Scientist: A tyrosine on a loop, beside a strand of the fold, marks this site on a bacterial OmpA-like domain-containing protein. The target sequence is MMLAAQAVHFDYDSAEVRPTDTVRMELVARYLNAQPTFYLLVEGHCDERGTEQYNLTLGQRRAQSVRDALMKFGISPERVQTISYGEKVPVIASSDEVSYEENRRGEFVVYRPTEATSPAPTPVIVP

The starting nanobody, numbered sequentially along its chain, is EVQLLESGGGLVQPGGSLRLSCAASGRTFFIVSMGWFRQAPGKGREFVATILLLRGVTYYGDSVKGRFTISRDNSKNTAYLQMNSLRAEDTAVYYCAAAFDYKRSYSDPGGYDYWGQGTQVTVSS

This is the structural model for those sequences.
């Protein structure tokens, strides 16, 4: 199952996790604690404003802020990977404020290990 | 843990094409990105290209944009570098690299956890 529907969102030019997303972060942490063999990838994203390198850095800061918040709920750091896409993977490709808001996000992808030599795993979605 | 094996290097004329492969084996489940760097004699490692495996997003060094294409086949744990319109300055040892996460930059060699032993590409006029 993928946690893509549980994305957290950020204000313009900010990597600070919003207080309103704390409940979502707790749900993700509880799921990982209930599934001790699962791993999490946090994907950081930005809207298109700014340079590519700036947005790669900002996306990483967002992913790290989410990872740090999860660690406060007891998730071991080796269970959480982070990646930045910068502006390259928009949810909505329009150039308006609604689209920008949706694109400023951290997404969750839960990985379930199968075989050590298996192809890329199917992400797990948490209801 | 993870081993990377490059192939496809060789001698090619200017303007020609070559395709490099990098097969990953071992604990490949956790690899999130694979990339290529190159090193010419007397120079440091130069970023060539990176692909983010889950979504297929790509990044290229400025010197190769428009000429090189990175791709992957996740069912084979393999990344490919298609090199077109080759020039003498593309002559180098090409190294495959892989990472567990984003550390600082896709163009920084220090951001990668595993490295292949390299394959020679020679463009001779």
């Amino acid at each position: 199952m993928m946690l893509a529907a549980q994305a957290v969102h950020f204000d313009y030019d900010s990597a600070e996790v919003r207080p309103t997303d704390t409940v979502r972060m707790e749900l993700v942490a509880r799921y990982l604690n209930a599934q001790p063999t699962f791993y999490l990838l946090v994907e950081g994203h930005c809207d298109e404003r700014g340079t590519e390198q700036y947005n790669l850095t900002l996306g990483q800061r967002r992913a790290q802020s989410v990872r740090d918040a999860l660690m406060k709920f007891g998730i071991s750091p080796e269970r959480v990977q982070t990646i930045s896409y910068g502006e390259k993977v928009p949810v909505i490709a329009s150039s308006d404020e609604v689209s920008y808001e949706e694109n400023r996000r951290g997404e969750f992808v839960v990985y379930r290990p199968t075989e050590a030599t298996s192809p890329a795993p199917t992400p797990v979605i948490v209801p | 843990e993870v081993q990377l094996l490059e192939s496809g290097g060789g001698l090619v004329q200017p303007g020609g094409s070559l395709r490099l492969s990098c097969a990953a084996s071992g604990r490949t489940f956790f690899i999130v990105s694979m990339g290529w760097f190159r090193q010419a004699p007397g120079k440091g490692r130069e970023f060539v290209a990176t692909i983010l495996l889950l979504r297929g997003v790509t990044y290229y060094g400025d010197s190769v944009k428009g000429r090189f294409t990175i791709s992957r086949d996740n069912s084979k744990n393999t990344a490919y570098l298609q090199m077109n319109s080759l020039r003498a300055e593309d002559t180098a040892v090409y190294y495959c690299a892989a990472a567990f996460d984003y550390k600082r930059s896709y163009s920084d060699p220090g951001g990668y956890d595993y490295w292949g032993q390299g394959t020679q590409v020679t463009v001779s006029s």

Colleague: That is the target's Tyr85, which meets the nanobody's CDR2 loop, while CDR1 and CDR3 reach the strand running from Gln81 to Ser84. The structures are all computed, and every binding outcome is inferred from them without measurement.

Scientist: What does F30W+D101N do, in CDR1 and CDR3?

Colleague: It is predicted to diminish binding. The bulkier Trp30 reaches the target's Arg79 and Tyr111, but the backbone hydrogen bonds from binder positions 30 and 100 to target Gln81 disappear, perhaps outweighing that gain. Asn101 stays marginal, like the aspartate.

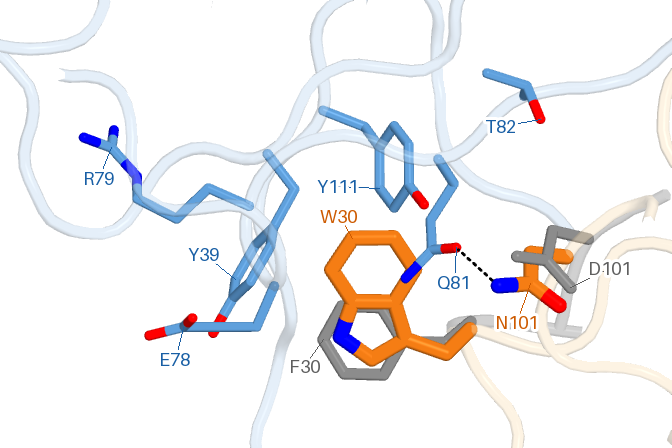
F30W+D101N near target Tyr39, Gln81 and Tyr111, with old side chains gray, new ones orange and target residues blue. Throughout, dashed lines are the polar contacts of just the one model drawn; only those that persist from model to model count as bonds in the text.

Scientist: And R27S+V57D?

Colleague: Predicted affinity is far lower, with no reliable pose. Arg27 in CDR1 has no steady partner, whereas Val57 in CDR2 rests against target Tyr85 and Lys88. Partly burying a charge there may be costly.

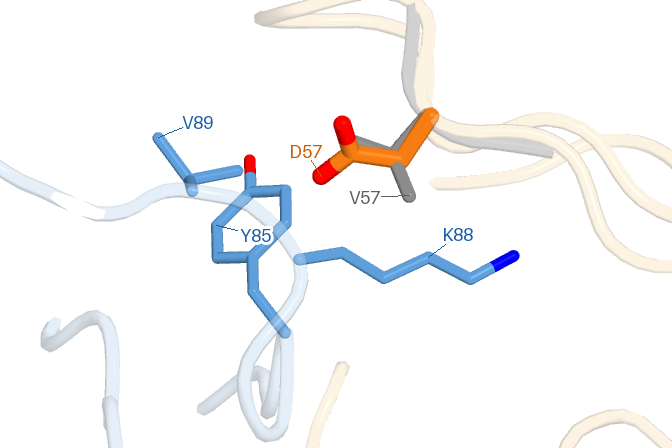
V57D laid onto the parent's pose, by target Tyr85 and Lys88.

Scientist: How about Y59L+Y102P?

Colleague: This variant is predicted to diminish binding sharply. In CDR2, Leu59 loses the tyrosine's contact with target Glu52 and its hydrogen bond to the Tyr85 backbone. In CDR3, Pro102 gives up packing against target Gln60 and Ile83 and has no amide hydrogen for backbone pairing. Either could be responsible.

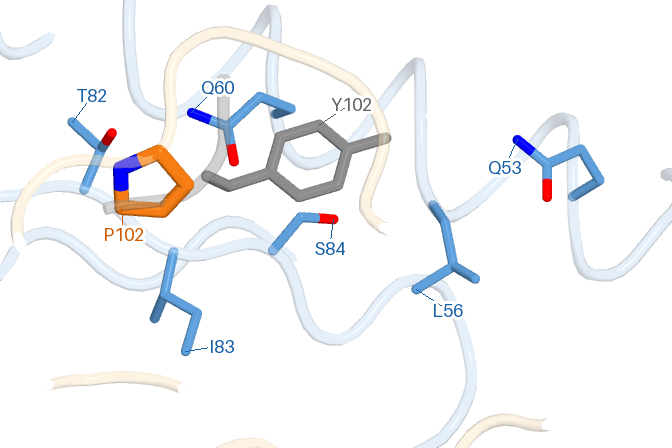
Y102P beside target Gln60, Thr82 and Ile83.

Scientist: What if the pair is Y59L+Y106F?

Colleague: Predicted affinity is again much lower, and the placement is uncertain. Binder Tyr59 and Tyr106, the latter in CDR3, hydrogen-bond to the target backbone at Tyr85 and Ser84 respectively. Neither replacement has a hydroxyl, so losing both bonds together may matter.

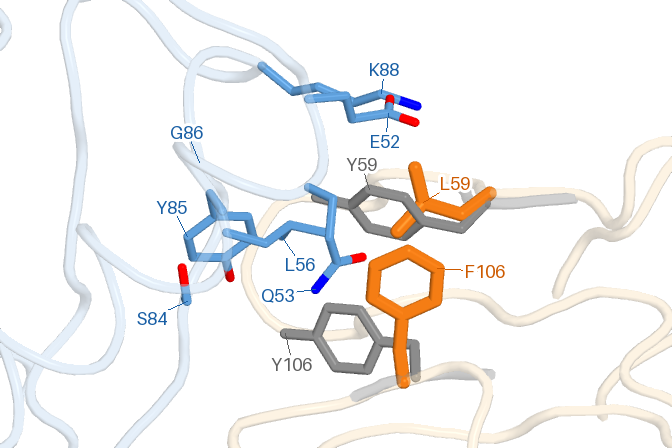
Y59L+Y106F overlaid on the parent's pose, near target Leu56, Ser84 and Tyr85.

Scientist: What happens with F30I+F100L?

Colleague: Predicted binding is essentially unchanged. Ile30 loses the ring's contact with target Tyr39, but both it and Leu100 in CDR3 keep their backbone hydrogen bonds to target Gln81. Those bonds evidently need no aromatic side chain.

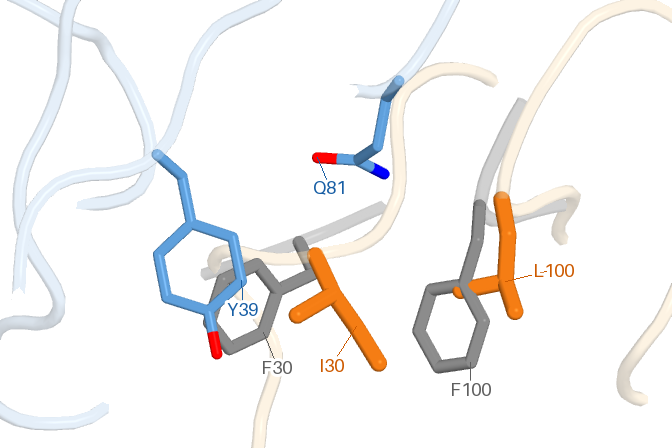
F30I+F100L next to target Tyr39 and Gln81.

Scientist: And G26Q+F30Y, both in CDR1?

Colleague: The pair is predicted to boost binding and becomes the parent sequence. Tyr30 leaves target Tyr39 to lie against Tyr111 and Ala116, and its backbone now bonds to Tyr111 as well as Gln81. Gln26, like the glycine, only grazes the target. The better-seated ring is a plausible cause, though neither mutation appears alone.

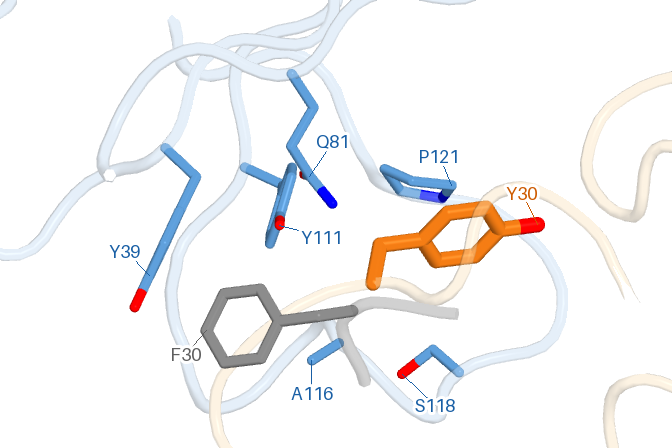
F30Y among target Tyr39, Gln81, Tyr111 and Ala116.

Scientist: From that parent, what does V32H+Y102T give?

Colleague: Lower predicted affinity. His32 in CDR1 adds target Tyr85 to the valine's Ile83 contact, but the small Thr102 loses the packing against target Gln60 and Ile83 and the backbone pairing with Thr82. The pose shifts, possibly because CDR3 holds that strand less well.

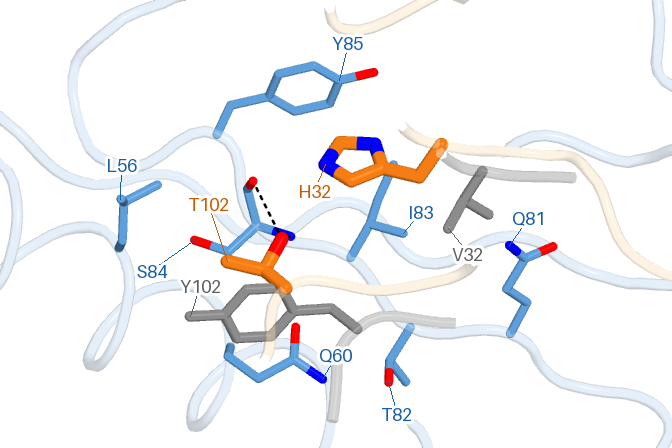
V32H+Y102T along target Thr82, Ile83, Ser84 and Tyr85.

Scientist: What about Y30D+R55F?

Colleague: It is predicted to diminish binding greatly, and no dependable pose emerges. Arg55 in CDR2 forms salt bridges with target Glu43 and Glu107 while leaning on Tyr85 and Val89. Phenylalanine cannot balance those charges, and Asp30 removes the ring that lies against target Tyr111.

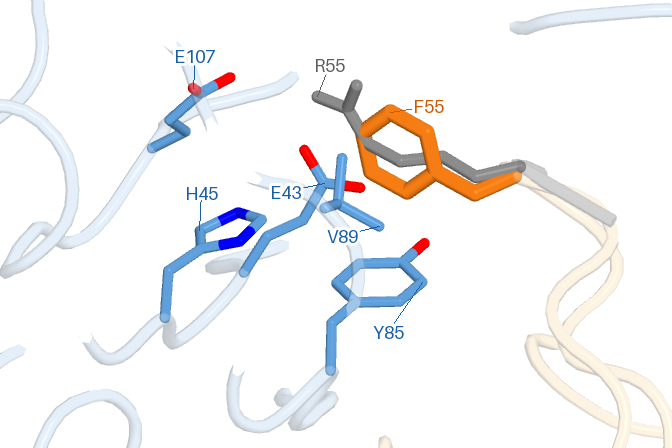
R55F superimposed on the parent's pose, near target Glu43, Tyr85 and Glu107.

Scientist: How does L52W+F100I fare?

Colleague: Predicted affinity is lower. Trp52 in CDR2 keeps the leucine's partners, target Ile83 and Tyr85, and adds a hydrogen bond to the Ser84 backbone. However, Ile100 loses packing against target Tyr39 and Gln81, and binder Thr58 loses its bond to target Lys88. The extra bulk may unsettle CDR2.

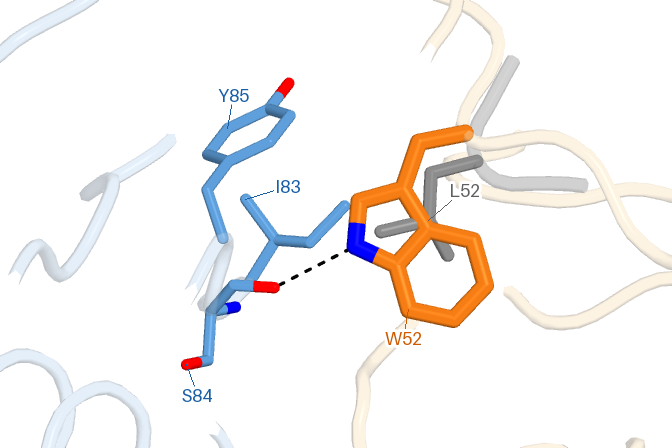
L52W against target Ile83, Ser84 and Tyr85.

Scientist: And F29L+Y59M?

Colleague: Predicted binding stays about level. Leu29 in CDR1 touches target Tyr39 as the phenylalanine does. Met59 keeps target Lys88 but lets go of Glu52 and Leu56. The contacts don't explain why this is tolerated when both Leu59 variants fare so poorly.

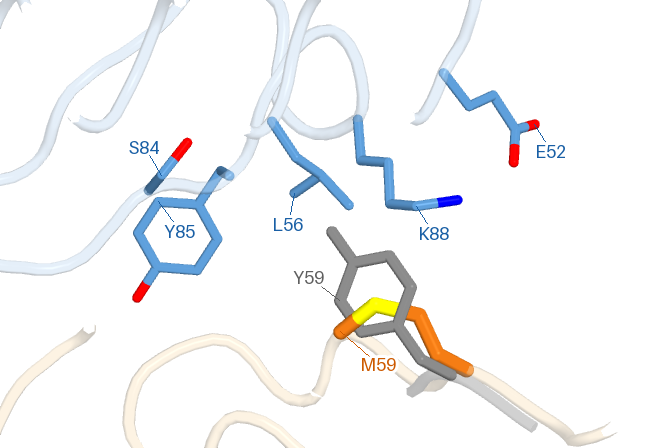
Y59M near target Glu52, Leu56 and Lys88.

Scientist: What comes of T28Y+L52Y?

Colleague: They are predicted to diminish binding. Tyr28 in CDR1 only brushes target Pro113, where the threonine sits snugly. Tyr52 reaches the same Ile83 and Tyr85 as leucine, and binder Tyr30 loses its bond to target Tyr111. The larger rings seem to add little.

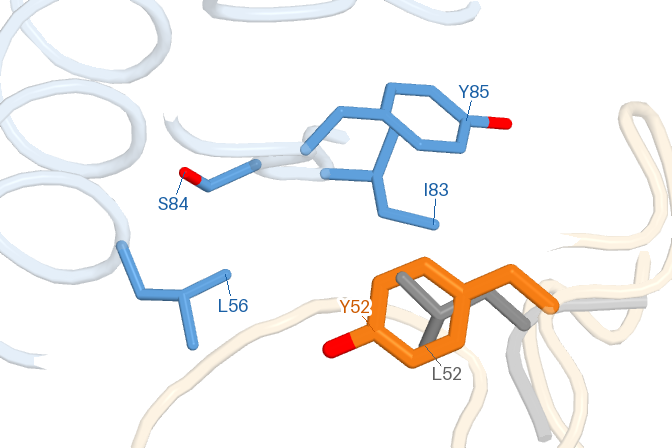
L52Y beside target Ile83 and Tyr85.

Scientist: And with Y30W+L52Q?

Colleague: Predicted affinity is far lower. Trp30 keeps its bond to target Gln81 but loses the one to Tyr111, trading Ala116 for Pro121 and Pro123. Gln52 bonds to the target's Ser84 backbone, yet puts a polar amide against Ile83 and Tyr85. Either may fit poorly, though the contacts hardly explain so large a drop.

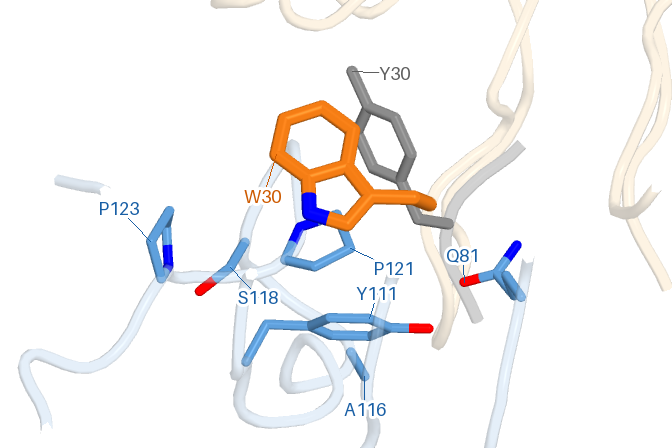
Y30W near target Gln81, Tyr111, Pro121 and Pro123.

Scientist: What does Y30N+Y102H do?

Colleague: It leaves predicted binding much the same. Asn30 loses the bond to target Tyr111 but still touches that ring and bonds to Gln81. His102 sheds the tyrosine's packing while keeping the backbone pairing with target Thr82. New contacts from binder Gln26 and Thr28 to target Thr117 and Thr114 may compensate.

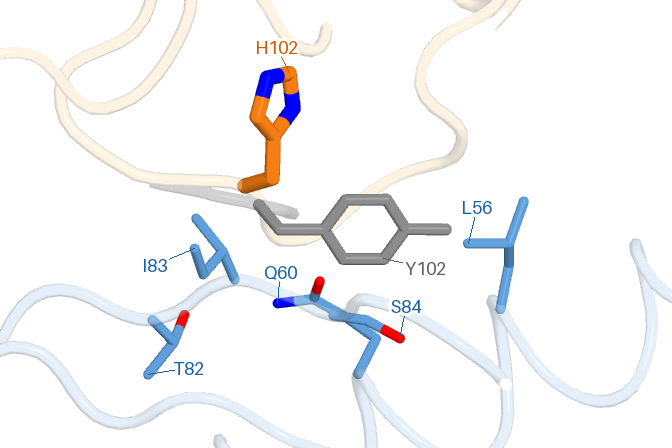
Y102H beside target Gln60, Thr82 and Ile83.

Scientist: How about L54I+D101P?

Colleague: That variant is predicted to diminish binding severely. Ile54 in CDR2 loses the leucine's close fit against target Ala120 and Pro121, and Pro101 keeps target Gln81 but not Thr82. The pose moves, and binder Tyr30 loses its backbone bonds. Isoleucine's branching or proline's rigidity could be distorting a loop.

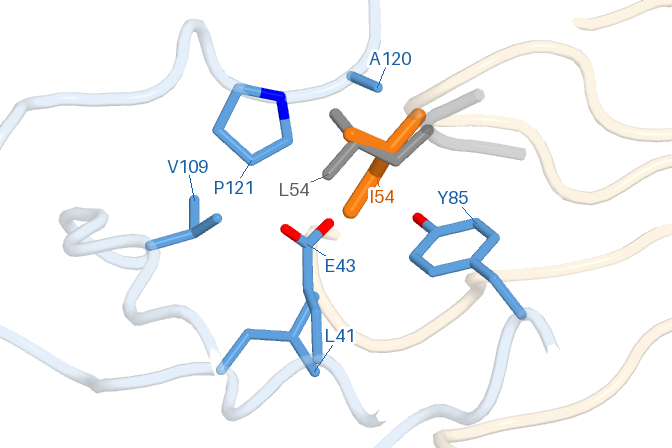
L54I near target Tyr85, Ala120 and Pro121.

Scientist: And Y30R+F100A?

Colleague: Predicted affinity is lower. Arg30 makes only a glancing contact with target Gln81, abandoning Tyr111 and Ala116. Ala100 retains its backbone bond to Gln81 but is too short to replace the ring against target Tyr39. The thinner interface probably accounts for it.

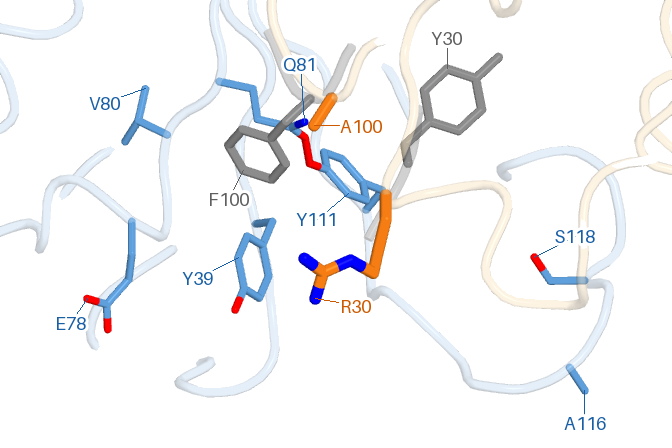
Y30R+F100A around target Tyr39, Gln81 and Tyr111.

Scientist: What about Y30V+R55G?

Colleague: Predicted affinity is much lower, and the pose cannot be trusted. Valine removes the ring facing target Tyr111, and glycine leaves target Glu43 and Glu107 without their positive partner. Both variants lacking Arg55 behave this way, which points to the arginine, though both also alter binder position 30.

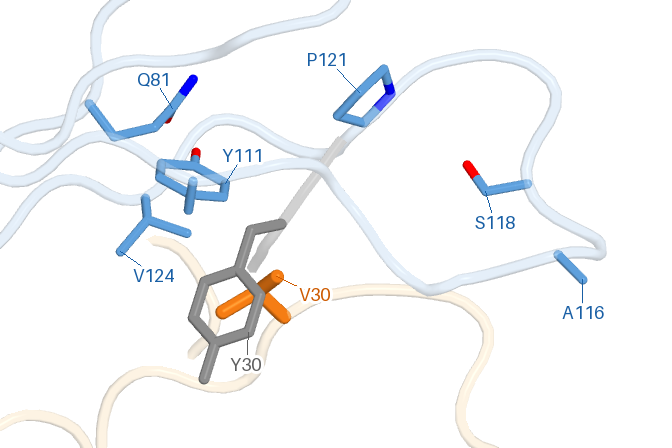
Y30V placed on the parent's pose, near target Gln81, Tyr111 and Ala116.

Scientist: What does V32Y+Y106I give?

Colleague: It is predicted to boost binding, so both mutations are kept. Tyr32 retains the valine's contact with target Ile83, extends to Ser84 and hydrogen-bonds to its backbone. Ile106 gives up the old tyrosine's bond to that same residue and only skims target Leu56. CDR1 thus appears to take over a job from CDR3, while binder Tyr102 gains target Leu56 and Thr57. The two mutations may depend on each other.

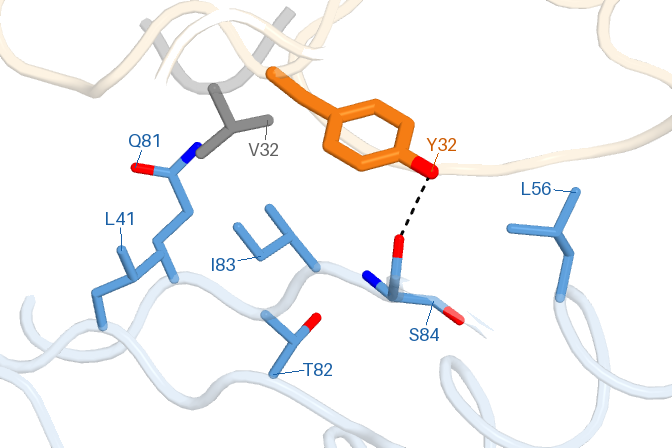
V32Y along target Ile83 and Ser84, near Leu56.

Scientist: Which design comes out best overall?

Colleague: That variant, carrying G26Q+F30Y+V32Y+Y106I. Its predicted affinity is higher than the starting nanobody's, and its modelled interface is confident. Its sequence is EVQLLESGGGLVQPGGSLRLSCAASQRTFYIYSMGWFRQAPGKGREFVATILLLRGVTYYGDSVKGRFTISRDNSKNTAYLQMNSLRAEDTAVYYCAAAFDYKRSISDPGGYDYWGQGTQVTVSS

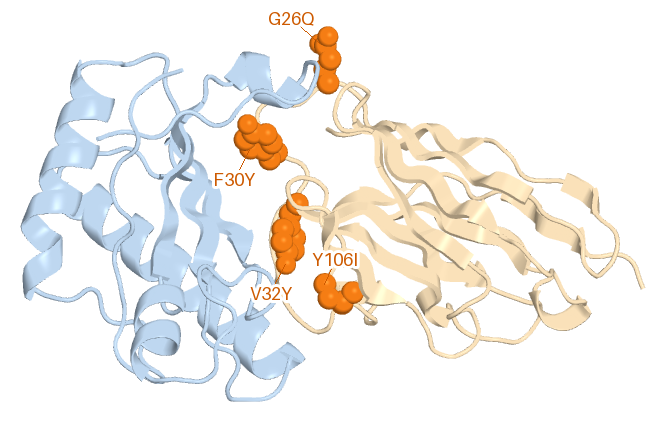
The final complex, with the target pale blue, the binder pale orange and the side chains that differ from the start as orange spheres.

Scientist: So what does this target want from a binder?

Colleague: The predictions favor hydrogen bonds along the target's Gln81 to Ser84 strand, with packing on either side. The backbones of binder positions 30 and 100 hold Gln81, and a tyrosine, at 32 in the best design, bonds to the Ser84 backbone. Binder position 30 does best with tyrosine against target Leu41, Tyr111 and Ala116, although isoleucine and asparagine appear in neutral variants. Binder position 102 suits tyrosine against the helix bearing Leu56, Thr57 and Gln60, with histidine tolerated. In CDR2, the predictions favor Arg55 for the target's two glutamates, Leu52 against Tyr85 and Val57 against Lys88.

They disfavor removing that arginine, an acid at binder position 57, leucine at 59, bulky or polar replacements at 52, tryptophan or charge at 30, and proline at 101 or 102. Since the mutations all come in pairs, each of these preferences remains an inference.